# Minibinder interface with UPF0178 protein EJA10_20955

The target was UPF0178 protein EJA10_20955, from Bacillaceae.

Target sequence: MNKQTLFVDADSCPVIKEIVEIASKFSIEAVFVASYAHMKNDLQGQNWVFVDSHKEAVDLYLMNHVKKGDFAVTQDIGLASTLLAKGVYAISPRGTLFEEKGIGTALELRHLSAKARRQGFYGKGPKAFTEKDRAKFIKELSMLLSNFKTCSRNHN

Starting minibinder sequence: SKEEERKEFRDLLARAEHLQNKHIEVKEREGGEQNKKEIKEERKAFSEVKARLIKFFEEFLAAQ

The two are predicted to dock like this:
């Protein structure tokens, strides 16, 4: 009997507002985890947790507080792999669900991006976050919560 | 190259294993017999996910 929580790796997350709206719609608690280096004013009255100013601190906070059946938003496929092992539903800000199949696809994309950077595309950087990405994230997070969030009042 | 991709994959796995080990270290500091059982289950689950990632990666390389 576990209350499910949506944990957000909020450092450089482009979909904070969308997560707030979706979490409200599905009545799920959202916890936004960020480093102190990216500390901002209290945004939207949401539950923010600030940790040490290195990337590993955010990752470790998530790993130490998630439970089986929780949800997470992160761009880091290495972290997503560890969350998947803990039975957590992990999704990227671009709407990619980190399932067994999705992990293979994300690995392929990461390798292709690294190759492009080595071939002289350093100044272009990663693909810009688009409205298509935002729409996919909204759809996929909503579907994930609809499918796997249990209703605490209607277990039977 | 395939060798560069293998190195990137090994680095990704090493990152994931590092996070798992640091998490386990924190959990061990909490103590208690219940933590030991949970730790054993988490190590097993991680090992299974790692095996699946290796299989997916090998299939990815074969398809190139």
């Amino acid at each position: 009997m576990n209350k499910q929580t949506l944990f957000v790796d909020a450092d450089s997350c482009p979909v904070i507002k969308e997560i707030v709206e979706i979490a409200s719609k599905f009545s799920i608690e959202a916890v936004f985890v960020a480093s102190y280096a990216h500390m901002k004013n209290d945004l939207q009255g949401q539950n923010w947790v600030f940790v040490d100013s290195h990337k590993e601190a955010v990752d470790l906070y998530l790993m130490n507080h998630v439970k089986k059946g929780d949800f997470a938003v992160t761009q880091d496929i290495g972290l997503a792999s560890t969350l998947l092992a803990k039975g957590v539903y992990a999704i990227s800000p671009r709407g990619t669900l980190f399932e067994e199949k999705g992990i293979g696809t994300a690995l392929e994309l990461r390798h292709l991006s690294a190759k492009a950077r080595r071939q002289g595309f350093y100044g272009k950087g990663p693909k810009a976050f688009t409205e298509k990405d935002r729409a996919k994230f909204i759809k996929e997070l909503s579907m994930l919560l609809s499918n796997f969030k249990t209703c605490s009042r209607n277990h039977n | 190259s395939k060798e560069e991709e293998r190195k990137e994959f090994r680095d990704l796995l090493a990152r994931a294993e590092h996070l798992q080990n640091k998490h386990i270290e924190v959990k061990e500091r909490e103590g208690g017999e219940q933590n030991k059982k949970e730790i054993k289950e988490e190590r097993k689950a991680f090992s299974e996910v790692k095996a699946r990632l290796i299989k997916f990666f090998e299939e990815f390389l074969a398809a190139q």

All structures and binding outcomes here were computed, with no affinity measurements behind them.

## The central faces of both binder helices

Trial 1 made the mutation V49→H in helix 2 of the starting binder, and predicted binding improved. Valine had rested against target L84 and A85. Histidine kept both contacts, reached target E100, and formed hydrogen bonds to E100 and the backbone of target S81. Its ring can both pack and hydrogen-bond, which probably suited this partly polar patch, although contacts also changed elsewhere, including a new salt bridge from binder E8 to target R110. This variant became the template, the best design so far and the base for further mutations.

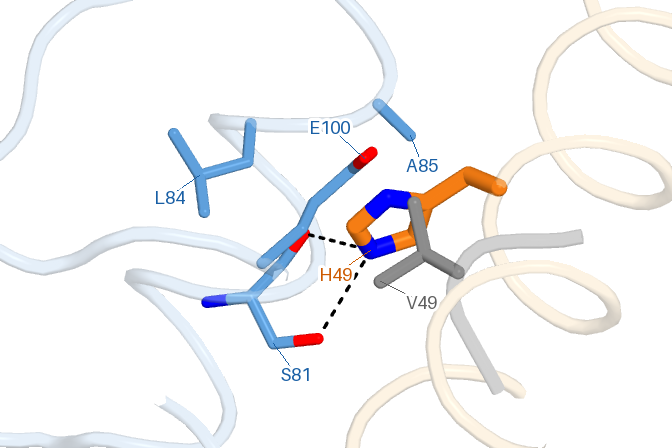
V49→H with target S81, L84, A85 and E100, showing the old side chain in gray, the new one in orange and target residues in blue. Dashes in these pictures mark polar contacts in a single prediction; the discussion ignores those that don't recur across predictions.

In trial 2, L53→E, one turn further along helix 2, greatly reduced predicted binding. Leucine had lain against target E100 and I103, whereas glutamate only grazed target S81 and G102. The binder shifted, and its H49 lost hold of E100. A likely cause was the placement of a negative charge beside an acidic residue and a nonpolar one.

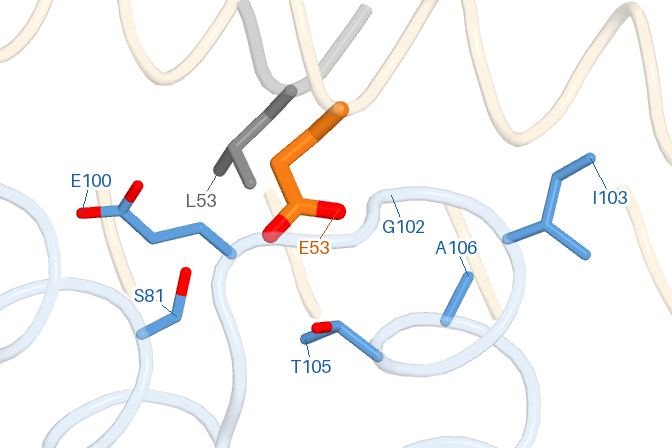
L53→E with nearby target residues, including S81, E100, G102 and I103.

Trial 3 tested L19→Y in helix 1 and reduced predicted binding. The leucine had contacted target D59, L79 and T82. Tyrosine retained D59 and T82, added a hydrogen bond to D59, and touched target L60 in place of L79. The salt bridge from binder E8 to target R110 also disappeared. The new hydrogen bond apparently did not make up for losing leucine's nonpolar fit against L79.

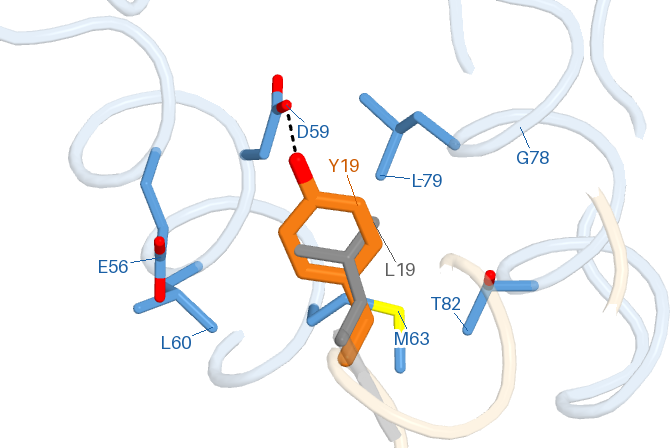
L19→Y among target residues including D59, L60, L79 and T82.

With H23→F in helix 1, trial 4, predicted binding was reduced. Histidine had sat against target M63 and N64 while hydrogen-bonding to target N64 and K86. Phenylalanine touched all of these residues, but its ring has no polar atoms to make those bonds. Extra packing by binder L19 did not compensate, suggesting that the hydrogen bonds were an important part of what H23 contributed.

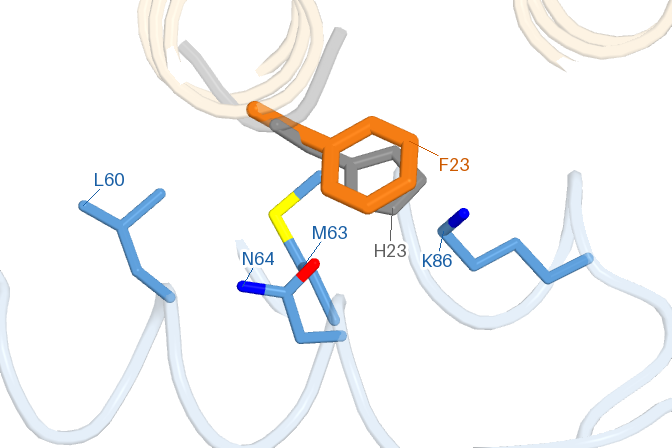
H23→F beside target L60, M63, N64 and K86.

Trial 5 introduced L19→A in helix 1, and predicted binding was sharply reduced. The variant could not be placed reliably on the target, so its contacts could not be interpreted. Alanine was presumably too short to cover the surface that leucine had occupied on target D59, L79 and T82. Together with the tyrosine result, this pointed to a site suited to a medium-sized aliphatic side chain.

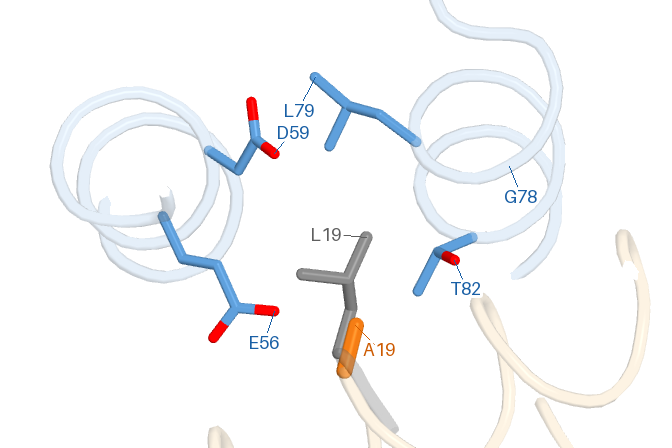
L19→A, with the variant laid onto the template's pose, near target D59, L79 and T82.

## The outer turns of the helices

Trial 6, V26→Y toward the end of helix 1, improved predicted binding. Valine had only brushed target N64, and the longer tyrosine settled against it. A broad ring lying against the asparagine may have covered this edge of the interface better, though no new hydrogen bond appeared. The mutation was carried forward, giving a template with Y26 and H49.

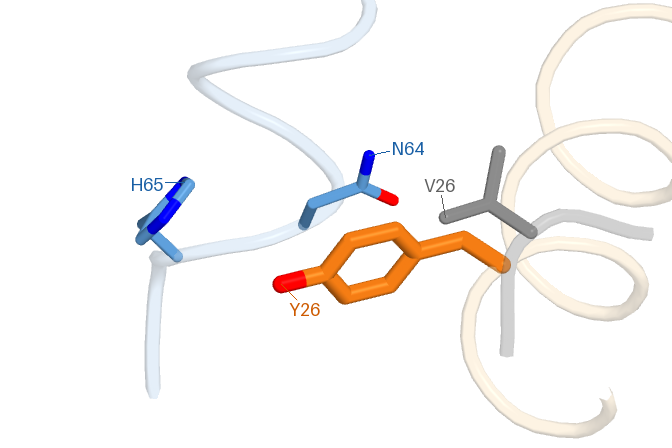
V26→Y next to target N64 and H65.

F56→Y in helix 2 left predicted binding essentially unchanged in trial 7. Both aromatic rings lay against target E100 and K101. The added hydroxyl made no new interaction, so the ring itself seemed to be the useful part. The template kept F56.

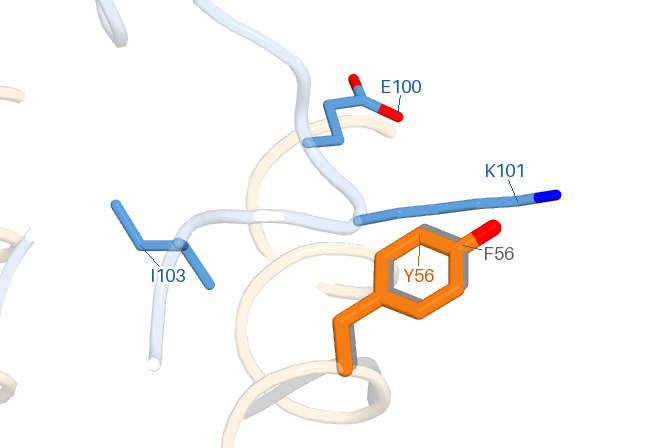
F56→Y with target E100, K101 and I103.

In trial 8, F60→I near the end of helix 2 reduced predicted binding. Phenylalanine had spanned target G104, T105 and E108. Isoleucine still met G104 and T105 but fell short of E108, and binder F57 lost its contact with G104. Glycine has no side chain and leaves a shallow patch on a helix, which a broad aromatic ring probably covered better than a compact, branched group.

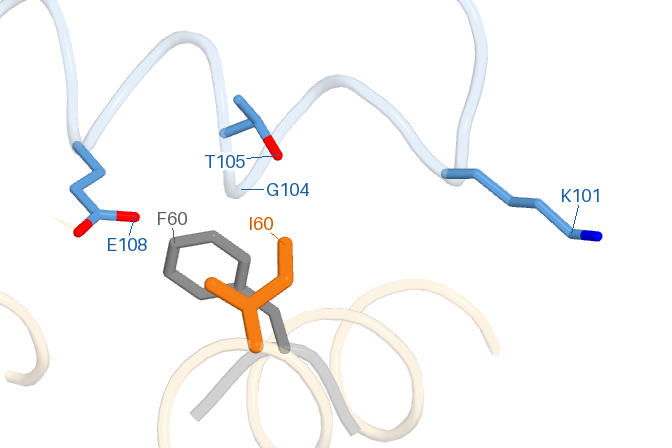
F60→I with target K101, G104, T105 and E108.

Trial 9 placed E4→L near the start of helix 1, with no appreciable change in predicted binding. Glutamate had both touched target H111 and hydrogen-bonded to it. Leucine preserved the contact without the bond. Either that bond contributed little or nonpolar packing made up for it, and the mutation was not retained.

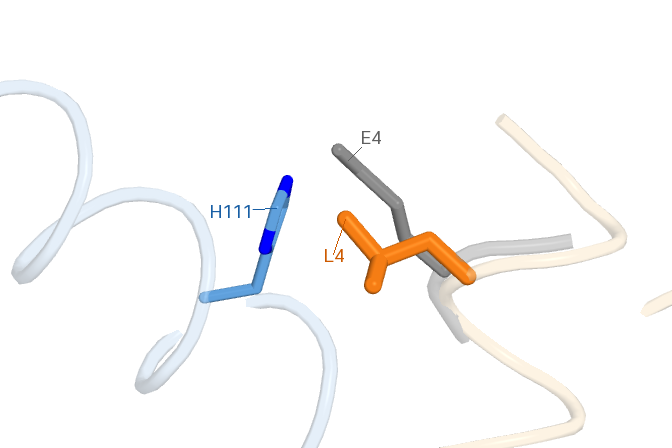
E4→L beside target H111.

Trial 10 tried E4→T at the same position, and predicted binding stayed about level. The short threonine gave up the hydrogen bond and was only just within reach of target H111. Since losing most of the contact had no clear cost, binder position 4 appeared to carry little of the interface. E4 stayed in the template.

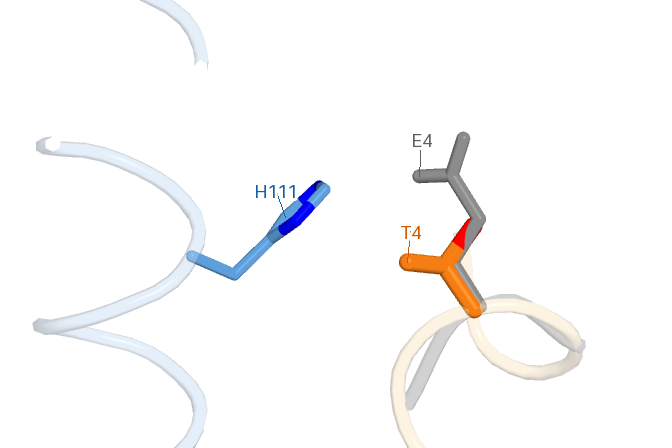
E4→T beside target H111.

After F57→A in helix 2, trial 11, predicted binding was reduced. The phenylalanine had leaned on target G104, while alanine made no consistent contact with the target. As with binder F60, removing a ring probably left the surface around that glycine less well covered. The ring may also have helped the binder's helices pack together, although the interface contacts could not show this.

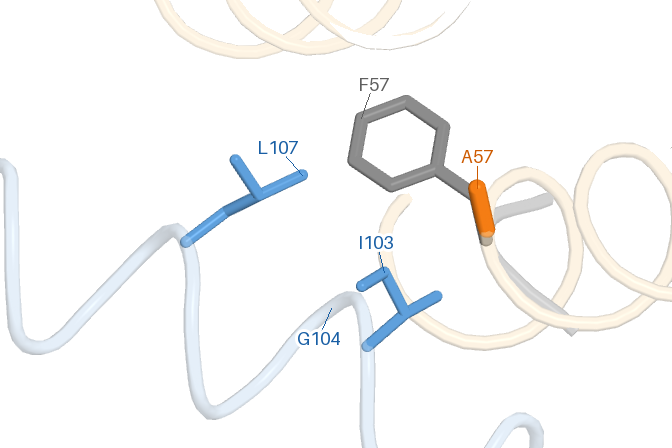
F57→A with target I103, G104 and L107.

## The acidic patches and the surface between them

Trial 12 made the mutation K22→R in helix 1, and predicted binding was effectively unchanged. Arginine preserved lysine's contact with target L60 and added a salt bridge to target E56. Charged groups give up favorable interactions with water when they pair, which may explain why the extra bridge brought no clear benefit. The template retained K22.

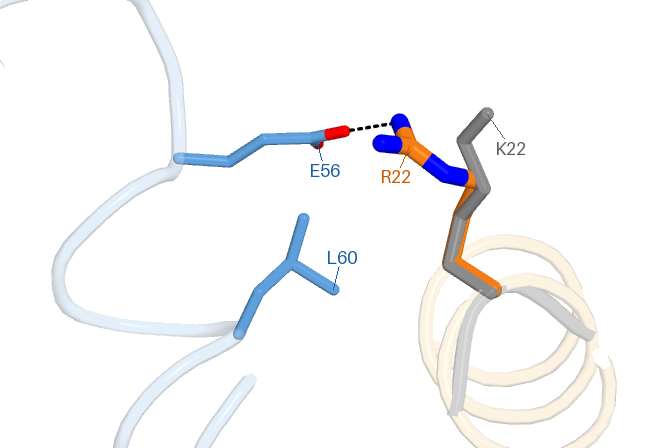
K22→R with target E56 and L60.

L53→R in helix 2, trial 13, caused a large reduction in predicted binding. Arginine hydrogen-bonded to target S81 but abandoned leucine's packing against target E100 and I103. Binder L12 also lost target I103 and binder F57 lost target G104, although binder F46 gained a contact with target A85. With both charges faring badly at position 53, the loss of nonpolar packing seemed a better explanation than repulsion from E100 alone.

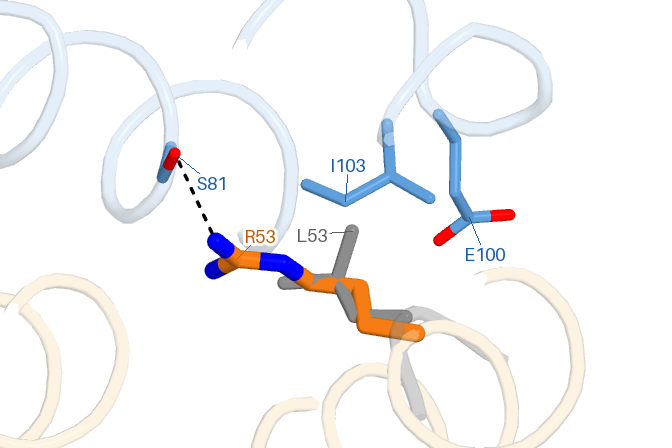
L53→R with target S81, E100 and I103.

Trial 14 reversed a charge in helix 1 with R15→E, and predicted binding was greatly reduced. Arginine had formed salt bridges with target D59 and D76. Glutamate made neither, and in the shifted pose it merely skimmed target S113. The pair of aspartates would be expected to repel another acid, and the shift suggested that R15 had helped to position the whole binder.

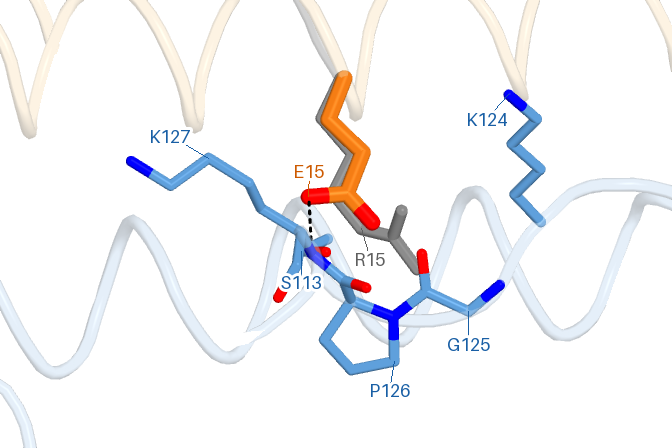
R15→E, with the template binder laid onto the variant's pose, showing target S113 and K124 through K127.

In trial 15, helix 1 received K22→W, which reduced predicted binding. Lysine had contacted target L60, and tryptophan spread across target H54, E56 and L60. Elsewhere, binder L19 lost its contact with L60, while binder H49 gained packing against target S81. The contacts did not clearly explain the result. A flexible, positive side chain such as lysine or arginine may simply have suited this acidic neighborhood better than a bulky ring.

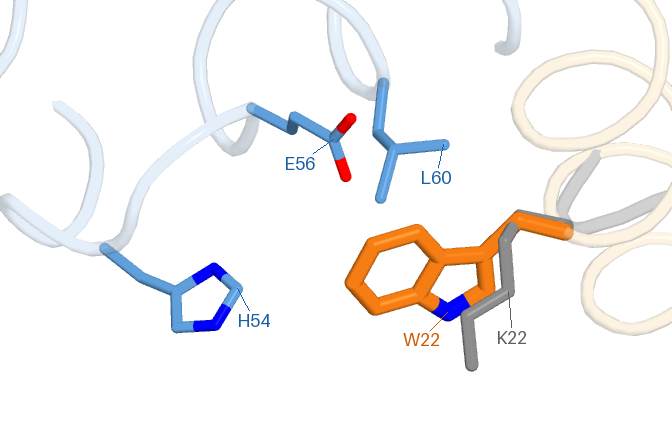
K22→W with target H54, E56 and L60.

Trial 16 lengthened a side chain in the middle of helix 1 with A16→M, and predicted binding improved. Alanine had scarcely reached target G78 and T82, whereas methionine fitted against target S81 and T82. Its flexible, largely nonpolar chain probably filled space that alanine had left open. The gain came even though binder L19 lost contact with target L60. M16 joined Y26 and H49 in the template.

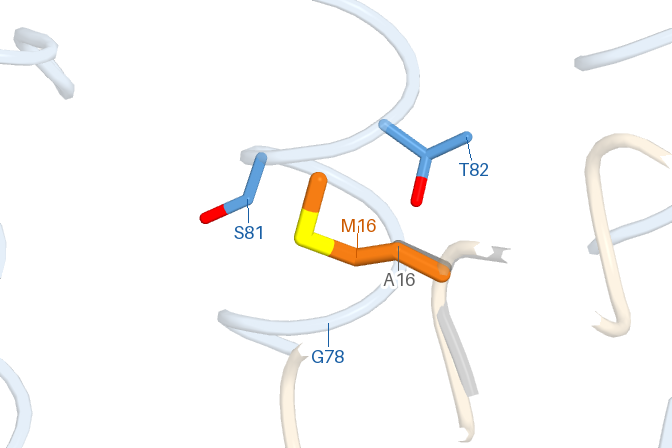
A16→M with target G78, S81 and T82.

## The target surfaces around N64 and E100

Trial 17 restored the starting residue near the end of helix 1 with Y26→V, leaving predicted binding about the same. Valine now rested against target N64, as tyrosine did, although before trial 6 it had hardly reached that residue. Tyrosine's earlier advantage may therefore have depended on the rest of the design, which now included M16. The template kept Y26.

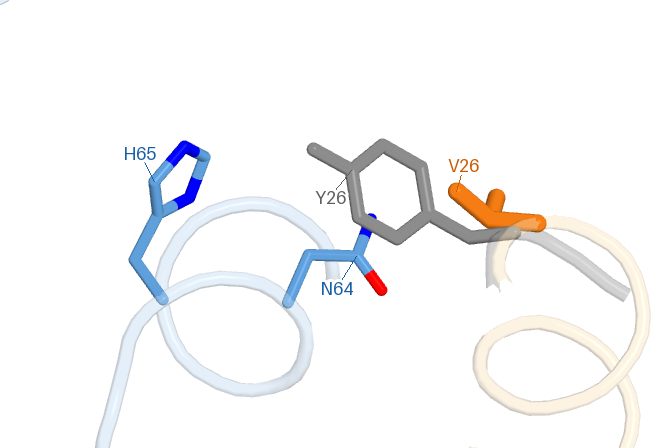
Y26→V next to target N64 and H65.

With L53→V in helix 2, trial 18 showed no clear change in predicted binding. Valine maintained the contacts with target E100 and I103, although binder L12 lost I103 and binder M16 lost target T82. Set beside the glutamate and arginine variants, this suggested that nonpolar character mattered more here than exact length. L53 was retained.

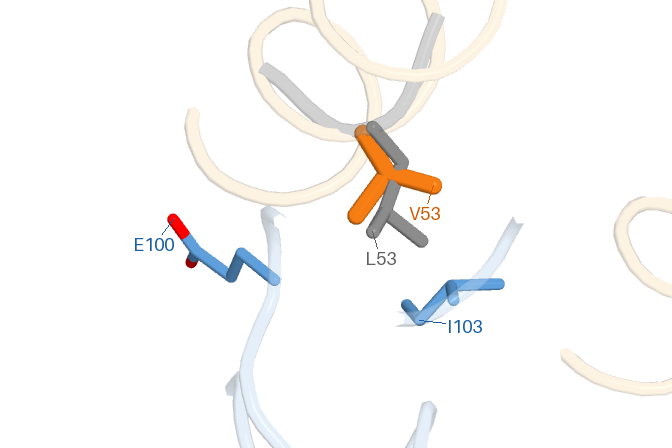
L53→V with target E100 and I103.

Trial 19 repeated F56→Y in helix 2, this time on the template containing M16, and predicted binding was again unchanged. Tyrosine lay against target E100 and K101 just as phenylalanine had. The two rings appeared interchangeable in both backgrounds, and F56 stayed.

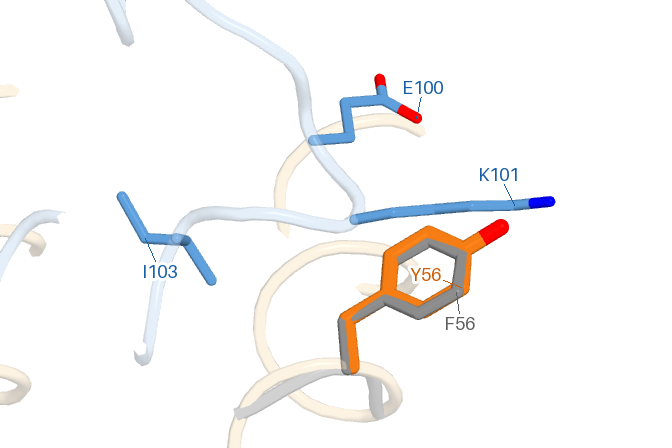
F56→Y in the M16 background, with target E100, K101 and I103.

## The whole interface

The best design was the template from trial 16, carrying A16→M, V26→Y and V49→H. Its predicted binding was greatly improved over the start, and its interface was modelled with confidence.

Final minibinder sequence: SKEEERKEFRDLLARMEHLQNKHIEYKEREGGEQNKKEIKEERKAFSEHKARLIKFFEEFLAAQ

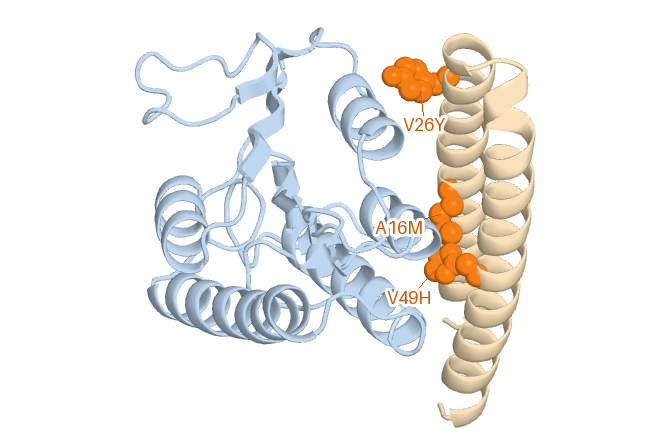
The final complex, with the target in pale blue, the binder in pale orange and side chains that differ from the start as orange spheres.

On binder helix 1, the predictions favored a positive R15 against target D59 and D76, a flexible nonpolar M16 against target S81 and T82, and a leucine at position 19 against target L79 and T82. They also favored H23, which could hydrogen-bond to target N64 and K86. Binder position 22 accepted lysine or arginine, and position 4 tolerated both replacements tried. Tyrosine at position 26 helped in one background, but valine matched it once M16 was present.

On binder helix 2, the predictions favored H49, which combined packing with hydrogen bonds to target S81 and E100, and an aliphatic leucine or valine at position 53 against target E100 and I103. Either phenylalanine or tyrosine served at binder position 56, while phenylalanines at 57 and 60 suited the surface around target G104.

The predictions weighed most heavily against a charge at binder position 53, an acid at 15 and truncation to alanine at 19. They also disfavored tyrosine at 19, tryptophan at 22, a nonpolar ring at 23 and removal of the ring at 57 or 60.